Client: Which surface does this nanobody cover? The target is a DUF1844 domain-containing protein from a Candidatus Bathyarchaeota archaeon.

Target: MSDPSGQPVELLQLDIEEILQFFISVTSTKSVLYLGANLTADQEPNKDLEKARISIDTTRMLVETLKPLISKEEAKQLNEVVSNLQLAYVKEAD

Starting nanobody: QVQLQESGGGLVQAGGSLRLSCAASGSNGIINLAGWYRQAPGKQREFVAISIGPVTEYAGSVKGRFTISRDNAKNTVYLQMNSLEPEDTAVYYCNVLAGIDIYWGQGTQVTVSA

Co-folded model of the target and the binder:
């Protein structure tokens, strides 16, 4: 409804690998926002550690699912993102 | 530590085109999300375009005229602006999520004369 361009099935035309990459991008972004970061300069922080934990765990599971389908270099980079999210969570939860 | 360098702004007549660039230095090559925002004098900063993985989204006022794209090998984000209107006059800012940190550029002025 919020997309007047008439492209409601655009995601369904992607292969599963691309859908997983999109979900990882979205959940890792939400993780950063729930840890207290701002995506835009005029946006209020949306810090919520309970949701940060959920989104980080979801990102990890999506990365584990995607890893067999991508290169070892890409997998290493995504593992680093997950590890850094987990470390950031611990720092904010203290 | 990522630093963003915006370029490509300037003065253009209505109907013209500009291509903005936003080069990220110091990143490891993963730009999870990239966006363009703009602020006209006396107005709030507004969303223009965003790239999240393979998906792009645009503000309604620029859809069909502007295109965001990325070159991950060069850690650079672009905004191709076609059919420019005087109402597009603003300072344009890029941001990126690289790794788990959000970075903002300094802005580049775009002026569209009637």
């Amino acid at each position: 409804m919020s997309d007047p361009s008439g492209q409601p099935v655009e995601l369904l035309q992607l292969d599963i690998e691309e859908i997983l990459q999109f979900f990882i991008s979205v959940t890792s972004t939400k993780s950063v926002l729930y840890l207290g970061a701002n995506l835009t300069a005029d946006q209020e922080p949306n810090k919520d550690l309970e949701k940060a934990r959920i989104s980080i765990d979801t990102t990890r599971m999506l990365v584990e699912t995607l890893k067999p389908l991508i290169s070892k270099e890409e997998a290493k980079q995504l593992n680093e993102v997950v590890s850094n999210l987990q470390l950031a969570y611990v720092k904010e939860a203290d | 530590q990522v630093q963003l360098q915006e370029s490509g702004g300037g003065l253009v007549q209505a109907g013209g085109s500009l291509r903005l660039s936003c080069a990220a230095s110091g990143s490891n090559g993963i730009i999870n999300l990239a966006g363009w925002y703009r602020q006209a004098p006396g107005k709030q900063r507004e969303f223009v375009a965003i790239s999240i993985g393979p998906v792009t989204e645009y503000a309604g006022s620029v859809k069909g005229r502007f295109t965001i794209s990325r070159d991950n090998a060069k850690n650079t984000v672009y905004l191709q602006m076609n059919s420019l209107e005087p109402e597009d006059t603003a300072v344009y800012y890029c941001n990126v999520l690289a790794g788990i940190d959000i970075y903002w550029g300094q802005g580049t002025q775009v002026t569209v004369s009637a």

Consultant: It covers the helical stretches around target Phe22 to Val32 and Gln77 to Leu85, plus the loop bearing Leu39 and Thr40. Numbering is sequential along each chain. All structures and binding changes here are computed, not measured.

Client: Each candidate alters the parent, the best nanobody so far. What about Val55→Glu in CDR2, where valine rests on target Phe22?

Consultant: Expect a much weaker binder, with no reliable placement on the target. A charge probably suits that aromatic surface poorly.

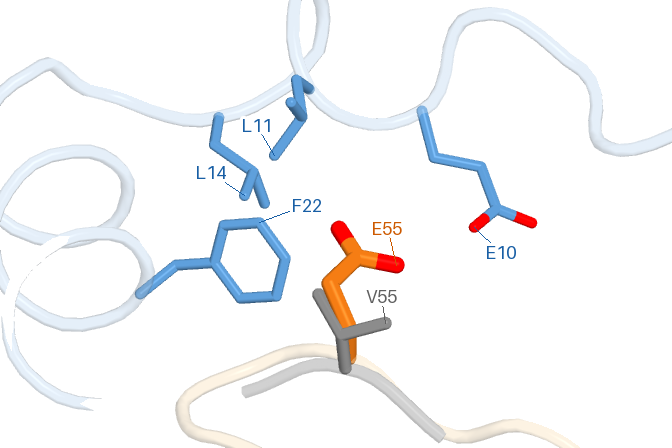
Val55→Glu near target Leu11, Leu14 and Phe22, with the old side chain gray, the new orange and target residues blue. Each close-up shows one of several predicted models, with close polar atoms joined by dashes; only those that persist from model to model count as bonds in the text.

Client: And Asn32→Leu in CDR1? The asparagine hydrogen-bonds to target Ser25, Ser28 and Thr29.

Consultant: This is expected to be a much stronger binder and becomes the parent. Leucine keeps only a backbone hydrogen bond to Ser25, but packs against that residue and target Val81. Nonpolar contact bridging the helices seems worth more than the lost bonds.

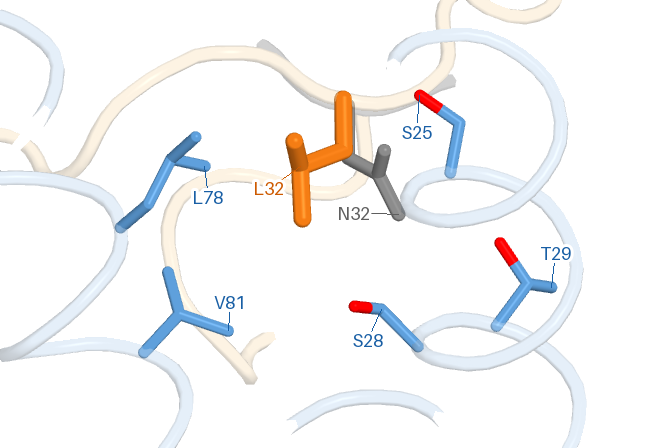
Asn32→Leu with target Ser25, Ser28, Thr29 and Val81.

Client: What if Leu32→Ala replaces that leucine against target Ser25 and Val81?

Consultant: A far weaker binder is predicted. Alanine holds Ser25 but falls short of Val81, suggesting that reach matters.

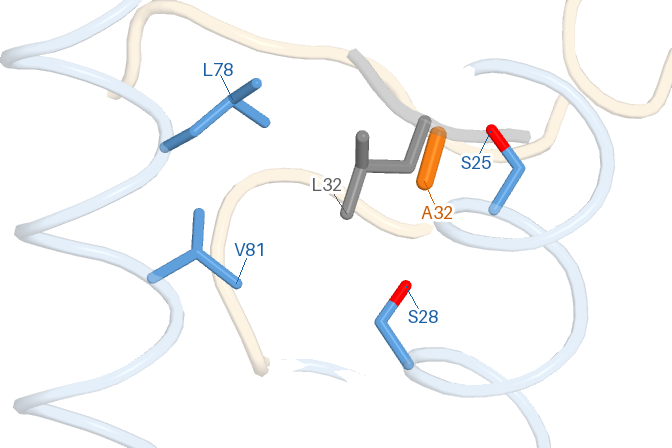
Leu32→Ala with target Ser25 and Val81.

Client: In CDR3, Ile102 lies against target Val32 and Leu39. How does Ile102→Lys fare?

Consultant: It should bind much more weakly, by prediction. Lysine touches target Asn38 and Leu39 and hydrogen-bonds to the latter's backbone, but leaves Val32. That bond apparently cannot replace the nonpolar fit.

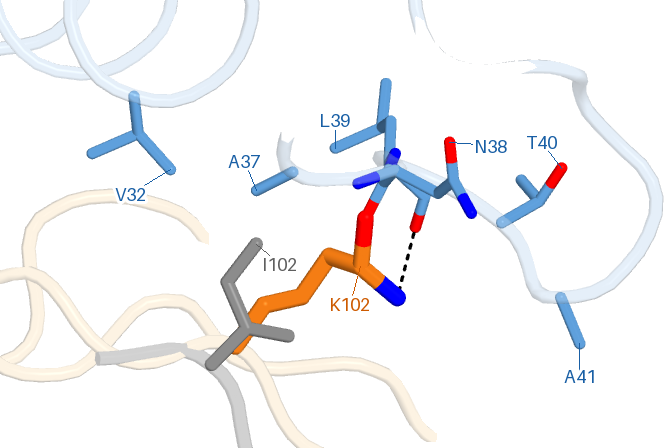
Ile102→Lys with target Val32, Asn38 and Leu39.

Client: What about Ile52→Met, where CDR2 meets target Phe22?

Consultant: We expect a stronger binder, so it becomes the parent. Methionine also meets Phe22, while binder Leu32 loses its packing on target Ser25. The contacts don't explain the gain, though a flexible chain may fit the ring better.

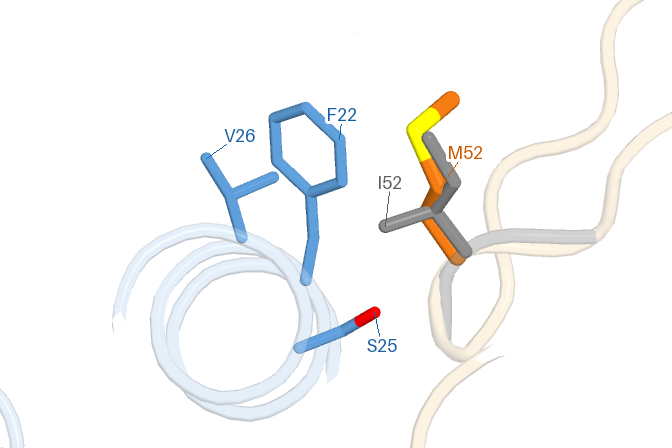
Ile52→Met with target Phe22, Ser25 and Val26.

Client: CDR1's Leu33 touches target Thr29. Does Leu33→Trp change things?

Consultant: Predicted binding is about level, so the parent stays. Tryptophan hydrogen-bonds to Thr29 and reaches target Leu39, but binder Asn95 loses its bond to Leu39's backbone. The gains and losses may cancel.

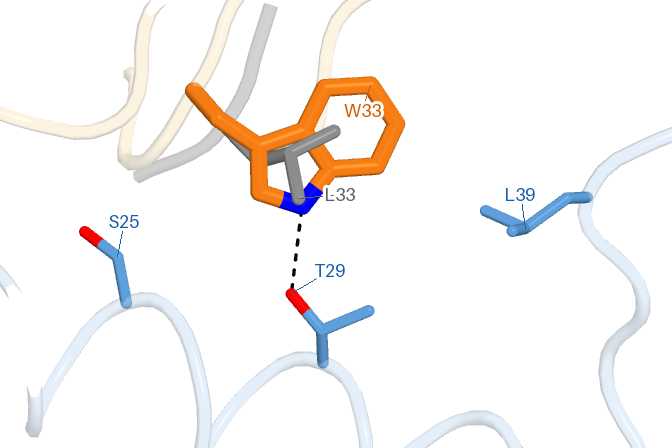
Leu33→Trp with target Thr29 and Leu39.

Client: And Leu33→Glu, for the same leucine against target Thr29?

Consultant: That candidate is expected to be a weaker binder. Glutamate only grazes target Ser25 and Thr29, while binder Tyr37 and Asn95 lose contacts with the target loop. The site probably prefers uncharged bulk.

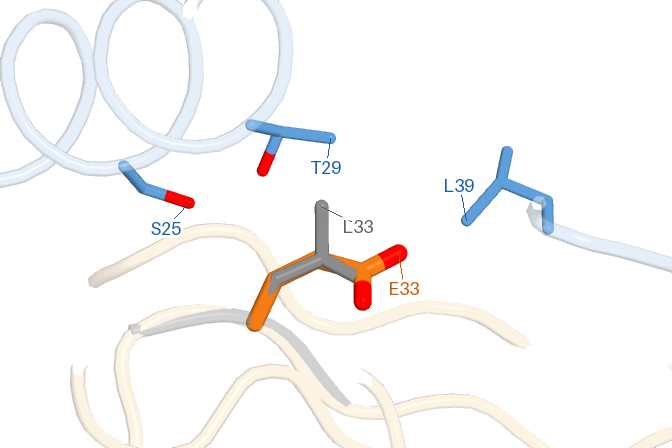
Leu33→Glu with target Ser25, Thr29 and Leu39.

Client: Gly99 in CDR3 hardly reaches target Val81. What does Gly99→Leu do?

Consultant: Little change in binding is expected, and it isn't kept. Leucine lies against target Glu80, Val81 and Asn84, but this partly polar patch may offer little reward for covering it.

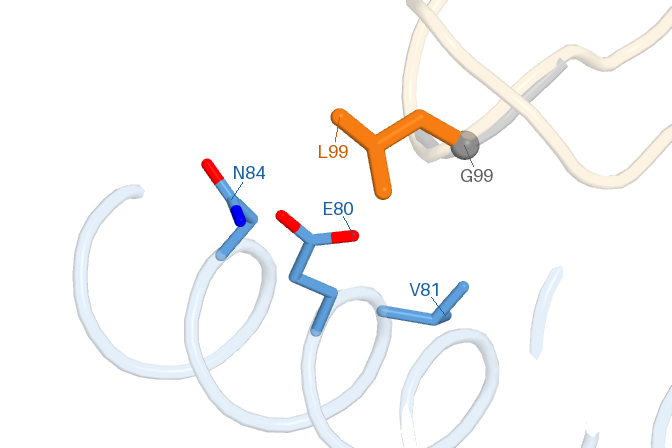
Gly99→Leu with target Glu80, Val81 and Asn84.

Client: How about Leu32→Pro? The parent's leucine has a backbone hydrogen bond to target Ser25 and touches Val81.

Consultant: The prediction is a much weaker binder. Proline keeps the bond and packs against Ser25, but both it and binder Ile100 miss Val81. As with alanine, lost reach is the likely cause.

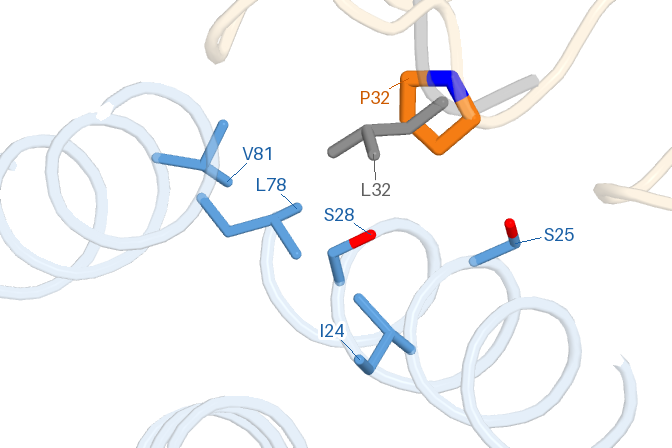
Leu32→Pro with target Ser25, Ser28 and Val81.

Client: Consider Val55→Pro + Gly99→Glu + Ile102→Tyr. The old residues respectively touch target Phe22, graze Val81, and contact Val32 and Leu39.

Consultant: Together they are expected to make a far weaker binder, with no dependable bound arrangement. No single substitution can be blamed.

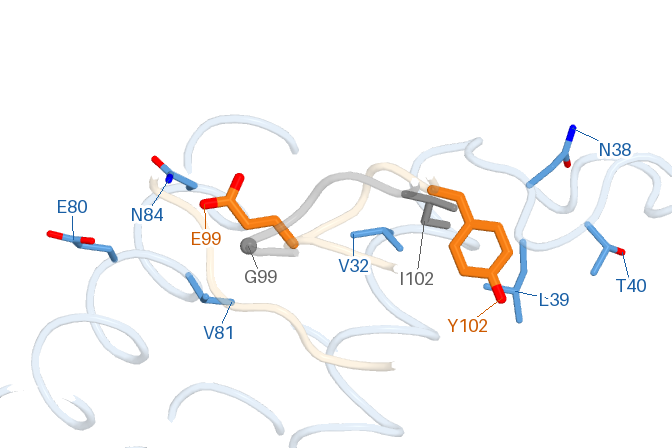
Ile102→Tyr and Gly99→Glu, laid onto the parent's pose, with target Val32, Leu39, Glu80 and Val81.

Client: And Leu33→Trp + Pro54→Ala + Gly99→Asn? Leu33 meets target Thr29, CDR2's Pro54 meets Glu18, Gln21 and Phe22, and Gly99 skims Val81.

Consultant: A stronger binder is expected, and all three enter the parent. Trp33 hydrogen-bonds to target Thr29 and touches Leu39. Ala54 sits against target Leu14 and Glu18, while Asn99 touches Val81 and hydrogen-bonds to Asn84. Tryptophan alone made little difference, so the other substitutions or the combination probably matter.

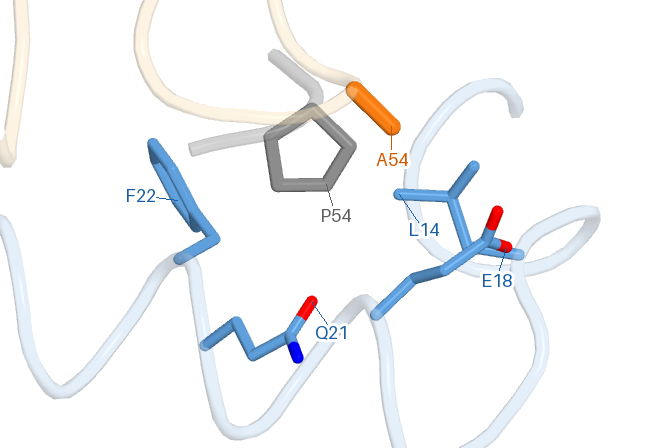
Pro54→Ala with target Leu14, Glu18, Gln21 and Phe22.

Client: Ile102 now leans on target Leu39. What happens with Ile102→Thr?

Consultant: The binder is predicted to be much weaker. Threonine still touches Leu39, so the contacts alone don't explain it. As with lysine, added polarity may be unwelcome here.

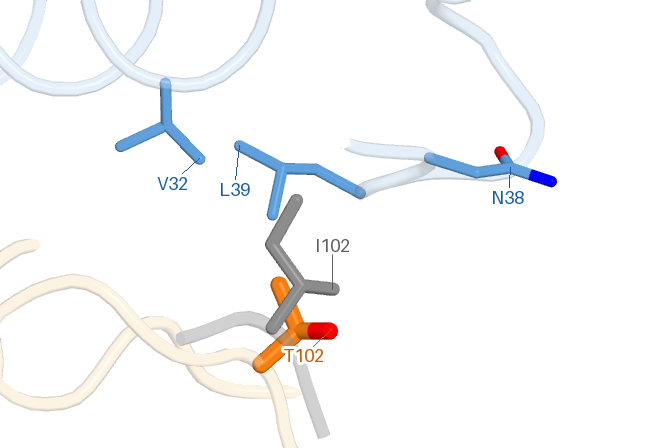
Ile102→Thr with target Val32, Asn38 and Leu39.

Client: What of Val55→Leu, at the contact with target Phe22?

Consultant: Expected binding is much the same, so valine stays. Leucine keeps Phe22 and adds target Glu10, Leu11 and Leu14. Staying nonpolar seems to matter more than extending the contact.

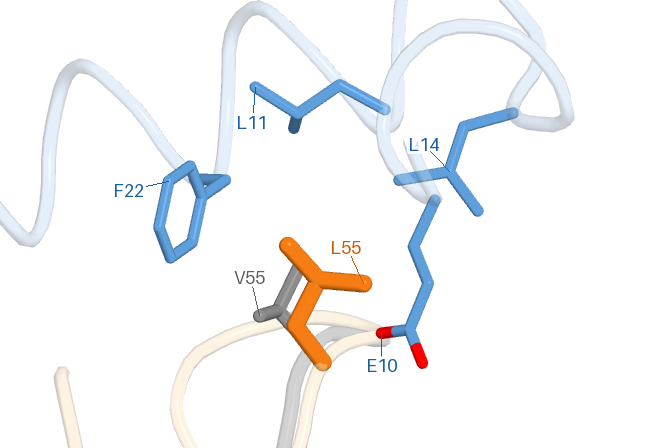
Val55→Leu with target Glu10, Leu11, Leu14 and Phe22.

Client: Take Ile30→Val + Ala54→Ile + Leu97→Phe. CDR1's Ile30 touches target Gln77 and Leu78, Ala54 touches Leu14 and Glu18, and CDR3's Leu97 touches Thr29.

Consultant: This should be a weaker binder, according to the predictions. Val30 loses target Leu78, Ile54 keeps alanine's partners, and Phe97 adds target Ser28 and Val32. Lost packing or crowding could be responsible, but the effects can't be separated.

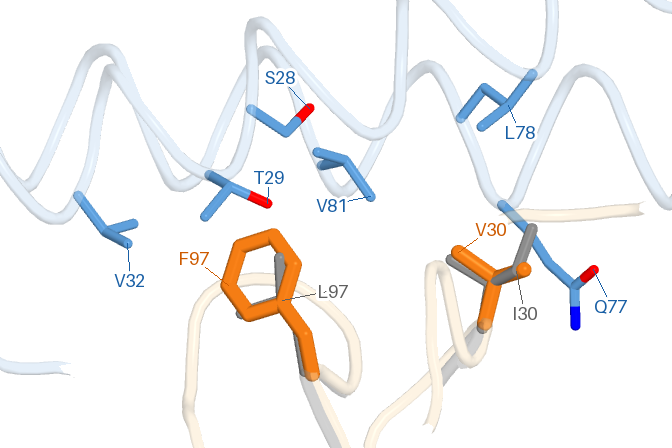
Leu97→Phe and Ile30→Val with target Ser28, Thr29, Val32, Gln77 and Leu78.

Client: And Trp33→Leu + Met52→Ile + Glu57→Asp? Trp33 engages target Thr29 and Leu39, Met52 covers Phe22, Ser25 and Val26, and CDR2's Glu57 has no lasting partner.

Consultant: We expect a weaker binder. Leu33 touches Thr29 but loses the hydrogen bond and Leu39, Ile52 loses Val26, and Asp57 remains unengaged. The decline fits methionine's earlier advantage, though this candidate doesn't isolate it.

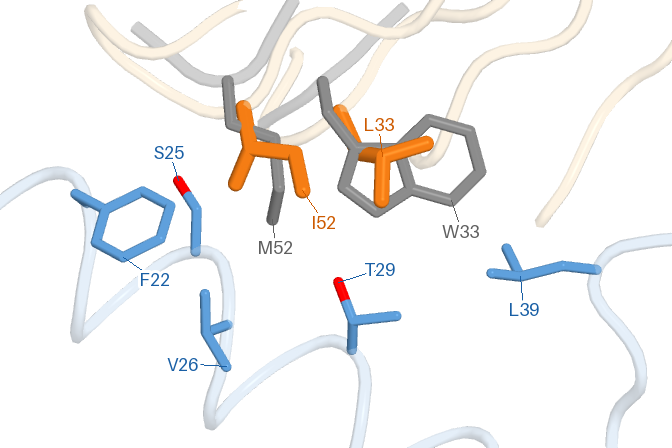
Met52→Ile and Trp33→Leu with target Phe22, Val26, Thr29 and Leu39.

Client: What about Glu57→Asn alone, replacing that unpartnered glutamate?

Consultant: It is expected to be neither a stronger nor a weaker binder, and isn't kept. Asparagine merely brushes target Gln7, so the position seems peripheral.

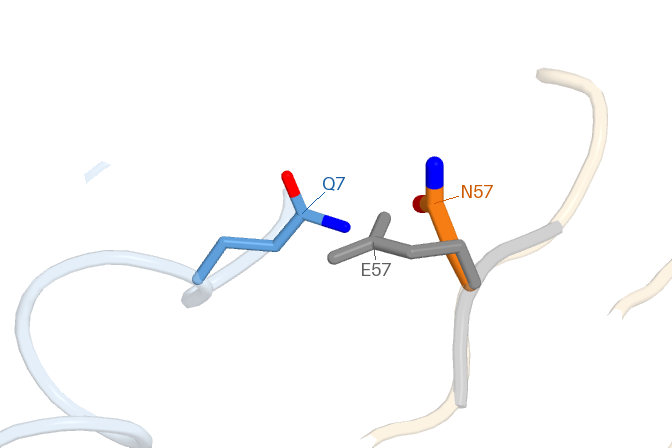
Glu57→Asn with target Gln7.

Client: Which design is best overall?

Consultant: The one carrying Asn32→Leu + Leu33→Trp + Ile52→Met + Pro54→Ala + Gly99→Asn. It is expected to be a much stronger binder than the starting nanobody, with a confidently modelled interface.

Final nanobody: QVQLQESGGGLVQAGGSLRLSCAASGSNGIILWAGWYRQAPGKQREFVAISMGAVTEYAGSVKGRFTISRDNAKNTVYLQMNSLEPEDTAVYYCNVLANIDIYWGQGTQVTVSA

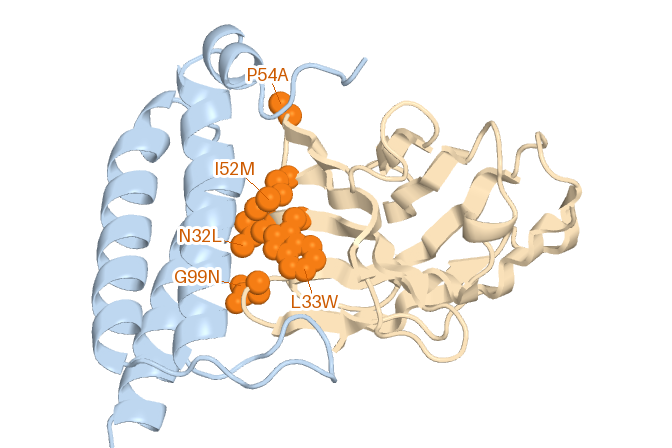
The final complex, with the target pale blue, the binder pale orange and side chains differing from the start as orange spheres.

Client: So what does this target want from a binder?

Consultant: The predictions favor nonpolar side chains at the main contacts. Binder position 32 wants leucine's reach to target Val81, and 102 wants isoleucine against target Leu39. Around target Phe22, they favor methionine at 52 and valine or leucine at 55. Position 33 accepts leucine or tryptophan beside target Thr29. Ala54 and Asn99, the latter bonding to target Asn84, are supported only in combination with Trp33.

Avoid glutamate at 33 or 55, lysine or threonine at 102, and asparagine, alanine or proline at 32. Extra contact alone, as with leucine at 55 or 99, brings no predicted gain.